Designing a nanobody against a CHAD domain-containing protein

The target is a CHAD domain-containing protein from Desulfovibrionaceae: MLHSIRKWLGRWRRSRELRALVEPEAFAGLSRELRDLARIAAGLWPDEPAFQDRVKRIQDEMNQLEAMAVKPEFLGIPTQKRLELRQSLLGSRDQLMETVRRAQPPTSTTQ

The starting nanobody, numbered sequentially along its chain, is: EVQLVESGGGVVQPGGSLRLSCVASRIHQWFYFMAWYRQTPGNQRDWLATIISWGFIVYADSVKGRFTVSRDNAKNTVYLQMNSLRPEDTALYYCRDFMDKYWGQGTLVTVSS

Co-folded model of the target and the binder:
Amino acid sequence: MLHSIRKWLGRWRRSRELRALVEPEAFAGLSRELRDLARIAAGLWPDEPAFQDRVKRIQDEMNQLEAMAVKPEFLGIPTQKRLELRQSLLGSRDQLMETVRRAQPPTSTTQ
Amino acid sequence: EVQLVESGGGVVQPGGSLRLSCVASRIHQWFYFMAWYRQTPGNQRDWLATIISWGFIVYADSVKGRFTVSRDNAKNTVYLQMNSLRPEDTALYYCRDFMDKYWGQGTLVTVSS
């Protein structure tokens, strides 16, 4: 009996934790992080037009993400599907972080 | 602001196919987060799919495997290819860029025998 109750509580807690990852505030935080990374990256290659276009696109995407995350039509998308969108955005963050790391070697500054 | 225009709706029989188009009036901004929705009378708009600028696409379970989103960046156009259509797919279809304040007029799809 107690074993079944503990399993039910664990599933309930996991479900609540997953929903918190796709609250508007969680997307707003991710948006700010990606915009900040894009701003840093823009300063590293100011004379690269294709890269500057990509950075601008990321910044515009993060503006759209914040606007989207509070809309009733987005909040009506199932939690699992919004989690898939979140995972794709985390992949973009990791890719941008790697781009920034490669521009600044561990032992030197390129300024 | 981006203004999106839906087109390509029509009348088809069950099992048929249609391709809807979503055309952006301004270059680049609609490419980032665009979604397809549909609506039947008296109901809220149902989400169908979302496309992100790098080509990642998420589908509602009700349409996965039957509907496909694609993008032509040169034409500022996103497509919704609808296959194996069913009577319950009858609806007004919308594309949505969440930076717009208003919904478009949509394009009507009717699936009937």

All structures and binding outcomes here are computational predictions, and none comes from an assay.

Should a binder with D97E and F98M in CDR3 bind worse than the starting design, our first incumbent? Yes, it is predicted to bind far worse, with no reliable pose. D97 only grazes the target's Q64, but F98 lies against its M68, K71, E73 and F74. Losing that ring is the likelier cause, though this round cannot separate the substitutions.

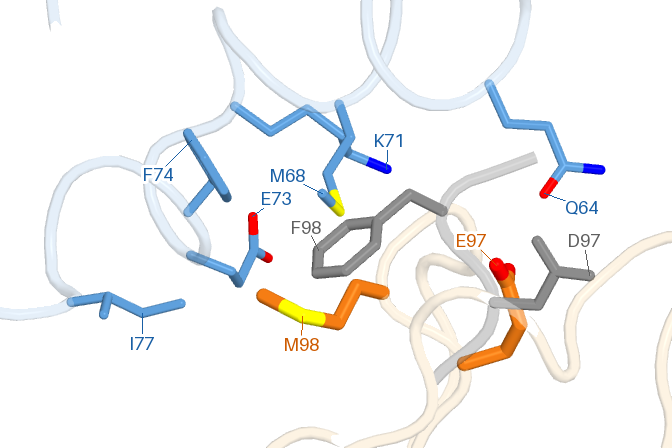
D97E and F98M near target Q64, M68, K71, E73 and F74, with old side chains gray, new ones orange and target residues blue. These views use one predicted model apiece and draw its polar contacts as dashes; a bond that most other predictions lack is treated as absent in the text.

Is V58I in CDR2, together with F98L, an upgrade? No, it is a predicted downgrade, and its placement is uncertain. The incumbent's V58 fits against target K81, E84 and L85. Isoleucine might crowd that spot, while leucine at 98 stays hydrophobic but lacks a flat aromatic face. Either could be responsible.

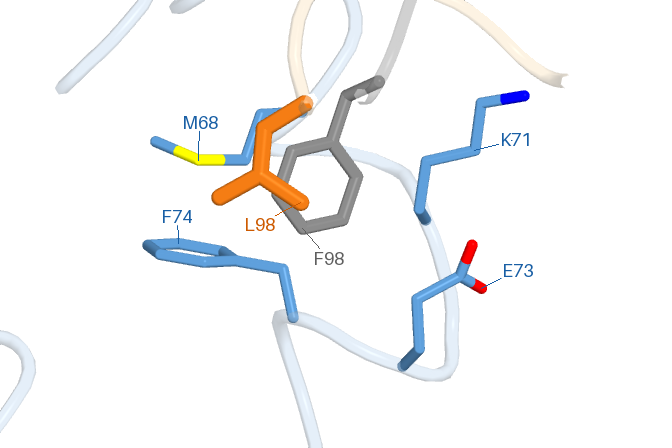
F98L laid onto the earlier pose, beside target M68, K71, E73 and F74.

Is it true that T50D with I52V, both in CDR2, binds less tightly than the incumbent? True, predicted binding is weaker, with no dependable pose. T50 rests on the target's L85, and I52 brushes L85 and S88. Aspartate would put a charge against leucine, a plausible penalty, though the shorter valine may also contribute.

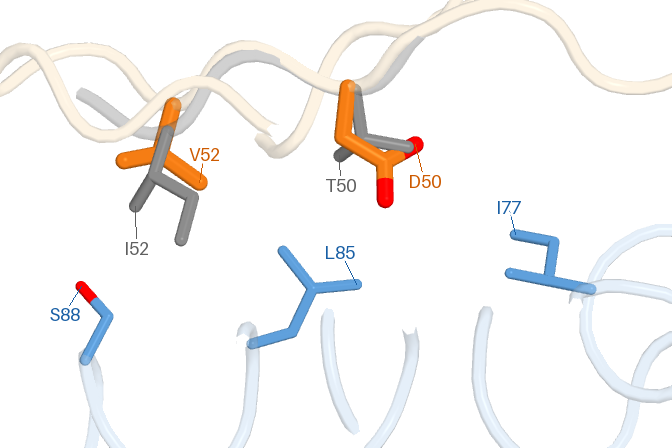
T50D and I52V laid onto the earlier pose, near target I77, L85 and S88.

Is the interaction likely to be reinforced by F98M alone? No, it is likely to be badly undermined, and no convincing pose emerges. This substitution is therefore enough for a large loss without D97E. Flexible methionine probably cannot replace a rigid ring against the target's M68 and F74.

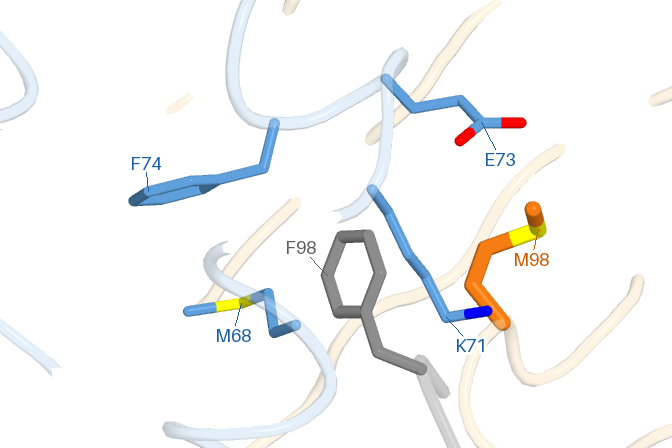
F98M beside target M68, K71, E73 and F74.

Would ordering W54R with F56R in CDR2 give a better binder? No, a worse one is expected, with its position unresolved. W54 covers target E61, L89 and S92 and hydrogen bonds to S88, which F56 also touches. Despite the nearby glutamates, two arginines seem a poor exchange for aromatic packing on this helical surface.

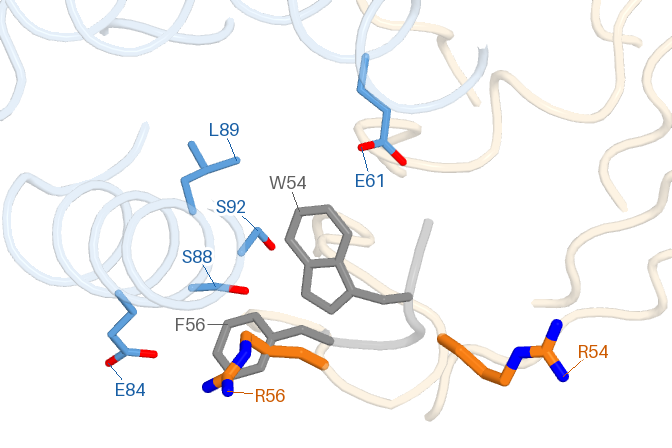
W54R and F56R laid onto the earlier pose, near target E61, E84, S88, L89 and S92.

Should Y59F in CDR2 weaken binding relative to the incumbent? Yes, the prediction is far worse, without a trustworthy pose. Y59 hydrogen bonds to the target's K81 through its backbone, which phenylalanine shares, so the contacts do not explain the loss.

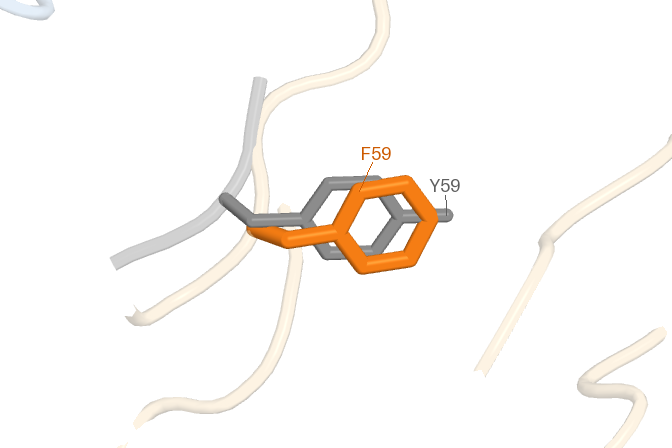
Y59F, with no target residue close enough to be drawn.

Does M99P in CDR3 count as an upgrade? No, it is a large predicted downgrade that leaves the pose uncertain. M99 leans on the target's Q64. Proline removes that long side chain and restricts the backbone, which may also displace the binder's neighboring F98.

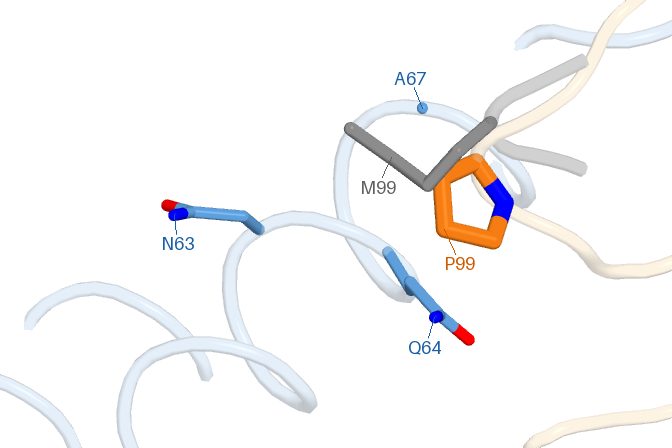
M99P laid onto the earlier pose, near target N63, Q64 and A67.

True or false: does S53K in CDR2 loosen the binder's hold? True, modelled binding is much weaker, with no clear placement. S53 hydrogen bonds to the target's E61. Lysine could in principle form a salt bridge there, but it may be too long for a spot that serine already reaches.

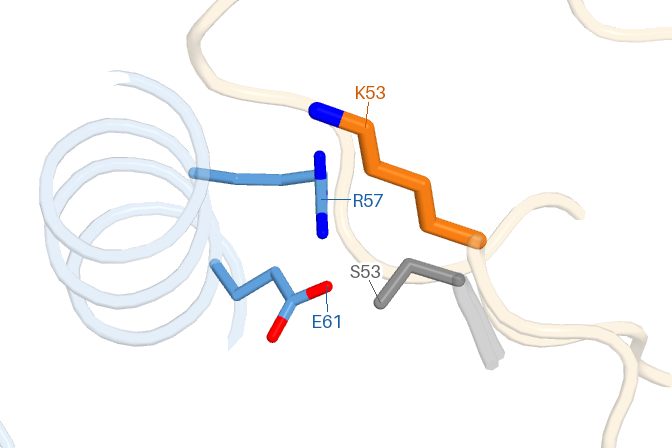
S53K laid onto the earlier pose, near target R57 and E61.

Are Y32L in CDR1 and V58I likely to strengthen the interaction? No, they are predicted to weaken it greatly, and no pose is well supported. Leucine replaces a ring lying on target D60, E61 and Q64. V58I has now appeared in two losing pairs, but never alone, so blame remains unassigned.

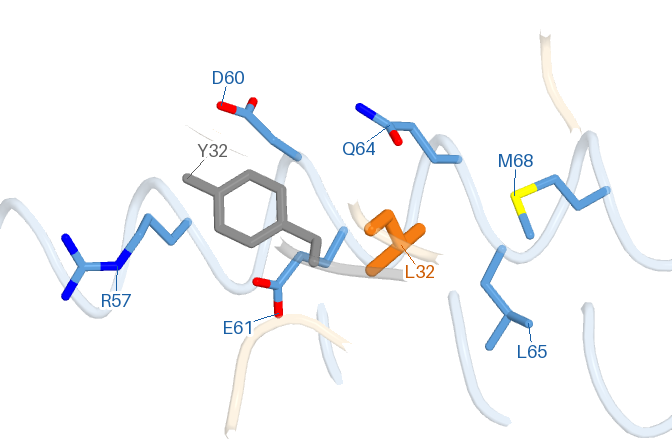
Y32L near target D60, E61, Q64 and L65.

Would ordering Y32G yield a better binder? Yes, a better one is predicted, and it becomes the incumbent. The tyrosine's packing on target D60, E61 and Q64 disappears, and G32 makes a backbone hydrogen bond to Q64. Removing bulk and freeing the backbone may let CDR1 settle more comfortably against this polar stretch of helix.

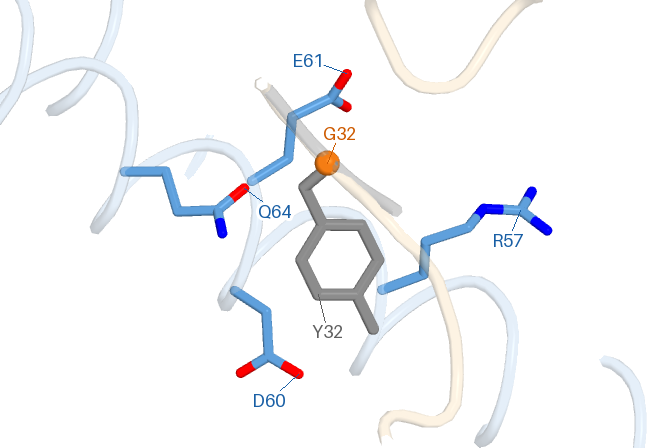
Y32G near target R57, D60, E61 and Q64.

With G32 carried forward, should F33P in CDR1 plus F98M bind worse? Yes, far worse in the prediction, with no credible pose. F33 packs against target E61, Q64, L65, M68 and L89, and its backbone hydrogen bonds to Q64. Proline sacrifices both the aromatic ring and the backbone NH, but F98M was already damaging alone, so the cost of F33P is unknown.

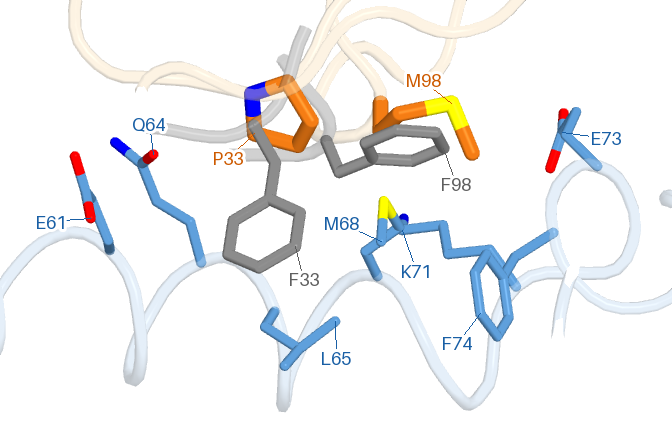
F33P and F98M near target Q64, L65, M68, E73 and F74.

Is G32L with F33Y an upgrade? No, it is more of a predicted sidegrade, and the incumbent stays. The binder adopts a different pose. Instead of the two backbone bonds to target Q64 and the packing around L65 and M68, L32 touches E61 and L85, while Y33 packs on E84 and L85 and hydrogen bonds to E84. Similar outcomes can thus conceal different interfaces.

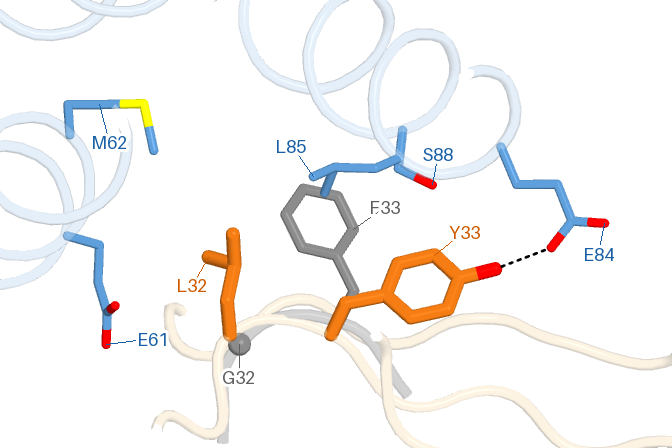
G32L and F33Y, with the old binder laid onto the new pose, near target E61, E84 and L85.

Is it true that F98M alone binds less tightly than the G32 incumbent? True, it is expected to bind far less tightly and has no settled pose. F98 here contacts target M68, K71 and E73, and the change in CDR1 has apparently not made its ring dispensable.

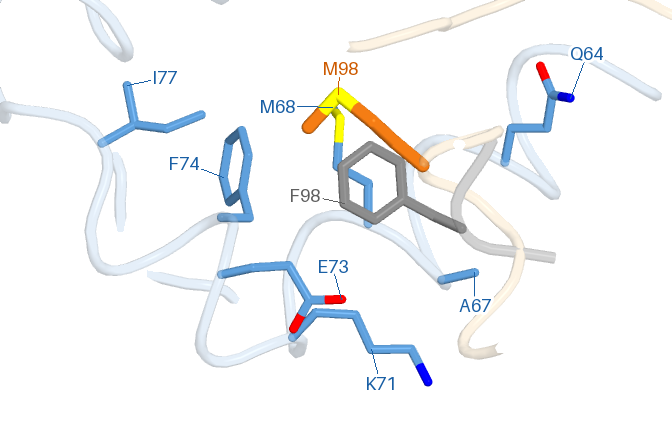
F98M laid onto the earlier pose, near target M68, K71, E73 and F74.

Is I52F in CDR2 likely to reinforce the interaction? No, it is likely to undermine it severely, leaving the placement in doubt. I52 makes only glancing contact with target E61, L85 and S88. Light contact need not mean spare room, and a ring may crowd the helix or the binder's own loop.

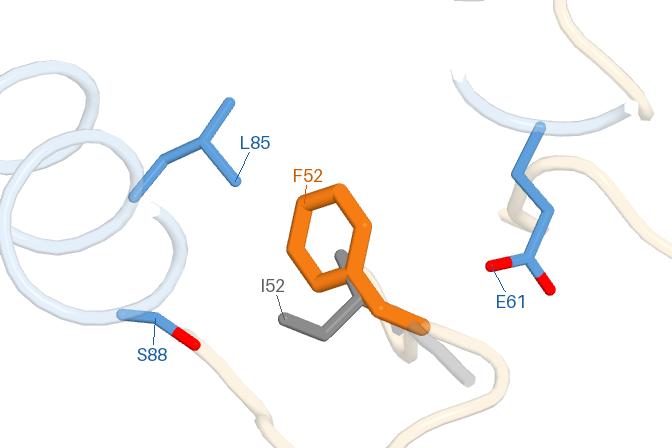
I52F near target E61, L85 and S88.

Would an order for I52T with F98Y bring a better binder? Yes, a far better one is predicted, and it takes over as incumbent. T52 just grazes the target's L85, while Y98 keeps the contacts with M68, K71 and E73 and regains F74. The binder's W54 now also packs on S88, although G32 loses its bond to Q64. Tyrosine may suit a patch that is both hydrophobic and charged, but this round cannot divide the credit.

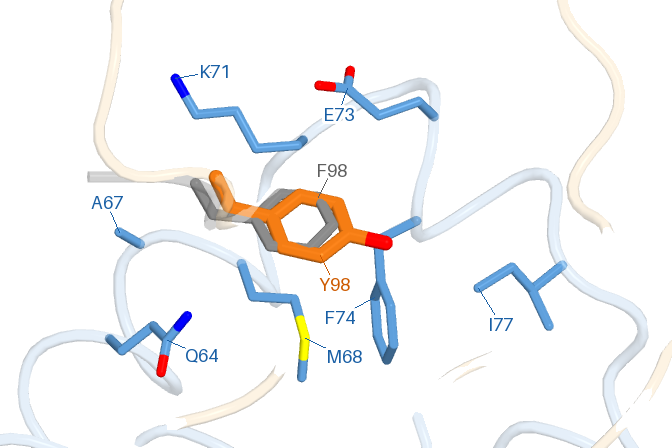
F98Y near target M68, K71, E73 and F74.

With G32, T52 and Y98 in place, should V58W make binding worse? Yes, computed binding is far worse, and the pose is unreliable. Valine already meets target K81, E84 and L85, so the much larger tryptophan probably overfills the space.

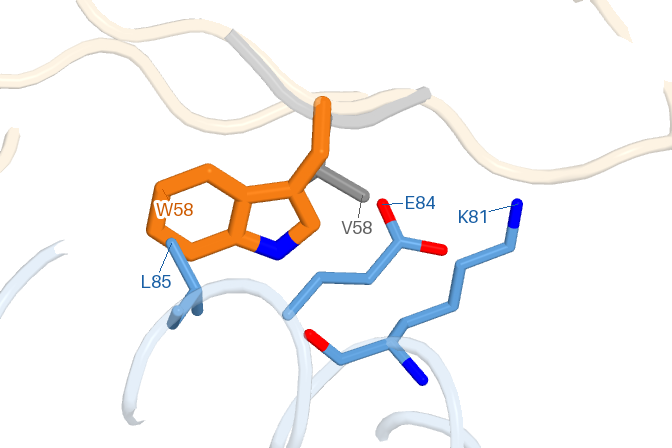
V58W laid onto the earlier pose, beside target K81, E84 and L85.

Is F56L in CDR2 with R96S in CDR3 an upgrade? No, it is a steep predicted downgrade with no firm pose. F56 now spans target E84, L85 and S88, and R96 forms a salt bridge with E73 while sitting near the like-charged K71. Any relief of that repulsion seems outweighed by losing the salt bridge, the ring or both.

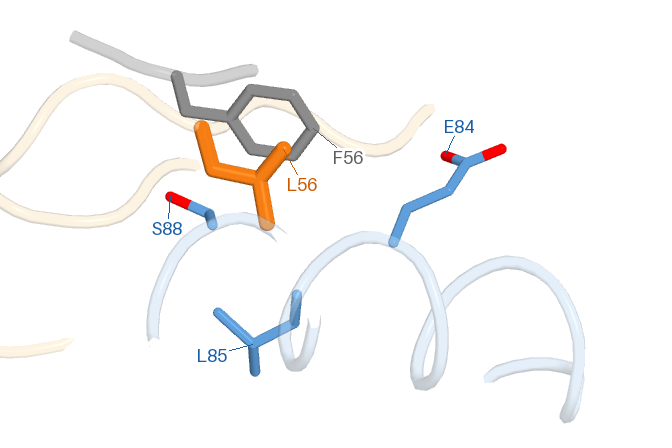
F56L beside target E84, L85 and S88.

True or false: does Y98F, with T52 retained, bind less tightly than the incumbent? True, predicted binding is much weaker. Phenylalanine keeps target M68 and F74 and picks up I77, but gives up K71 and E73, and the binder's F33 loses L89. This isolates the value of tyrosine alongside T52. Its hydroxyl may help hold the ring by the charged residues, although no hydrogen bond from it is modelled.

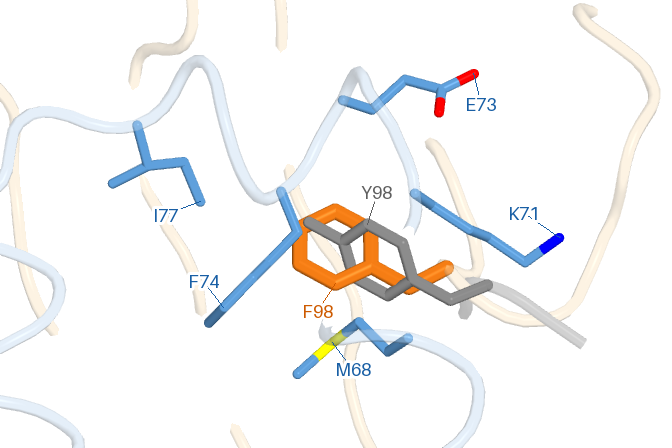
Y98F near target M68, K71, E73, F74 and I77.

The best design overall carries Y32G, I52T and F98Y. It is predicted to bind far better than the start, with moderate confidence in its interface. Its sequence is: EVQLVESGGGVVQPGGSLRLSCVASRIHQWFGFMAWYRQTPGNQRDWLATITSWGFIVYADSVKGRFTVSRDNAKNTVYLQMNSLRPEDTALYYCRDYMDKYWGQGTLVTVSS

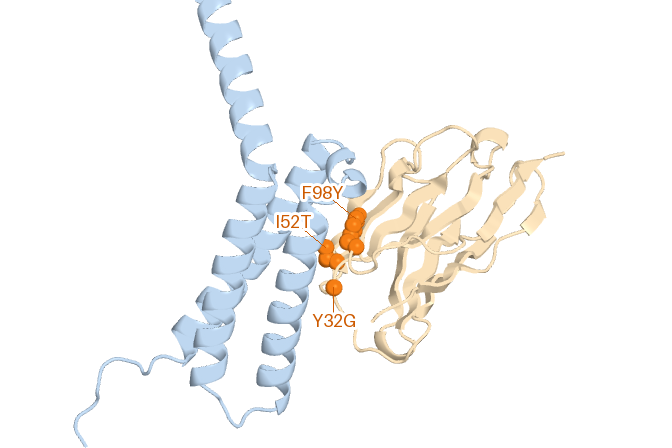
The final complex, with the target pale blue, the binder pale orange and side chains that differ from the start as orange spheres.

For this target, the predictions favor an aromatic ring at binder position 98, preferably tyrosine, against target M68, K71, E73 and F74. The favored pose also sets binder F33 on L65, M68 and L89, and W54 and F56 along the helix from E84 to L89, though these rings were only changed in pairs. Binder S53 bonds to E61, M99 packs on Q64, and R96 and D61 form salt bridges with E73 and K81. Framework residues Y37 and W103 meet target E73, and W47 covers I77, P78 and K81, all untested by substitution.

Elsewhere the predictions favor compact binder side chains: glycine at 32, serine at 53, valine at 58 and threonine at 50 and 52, although T52's own contribution is unproven. They argue against large rings at 52 or 58, lysine at 53, methionine at 98, proline at 99 and phenylalanine in place of Y59, and more tentatively against new charges at 50, 54 and 56.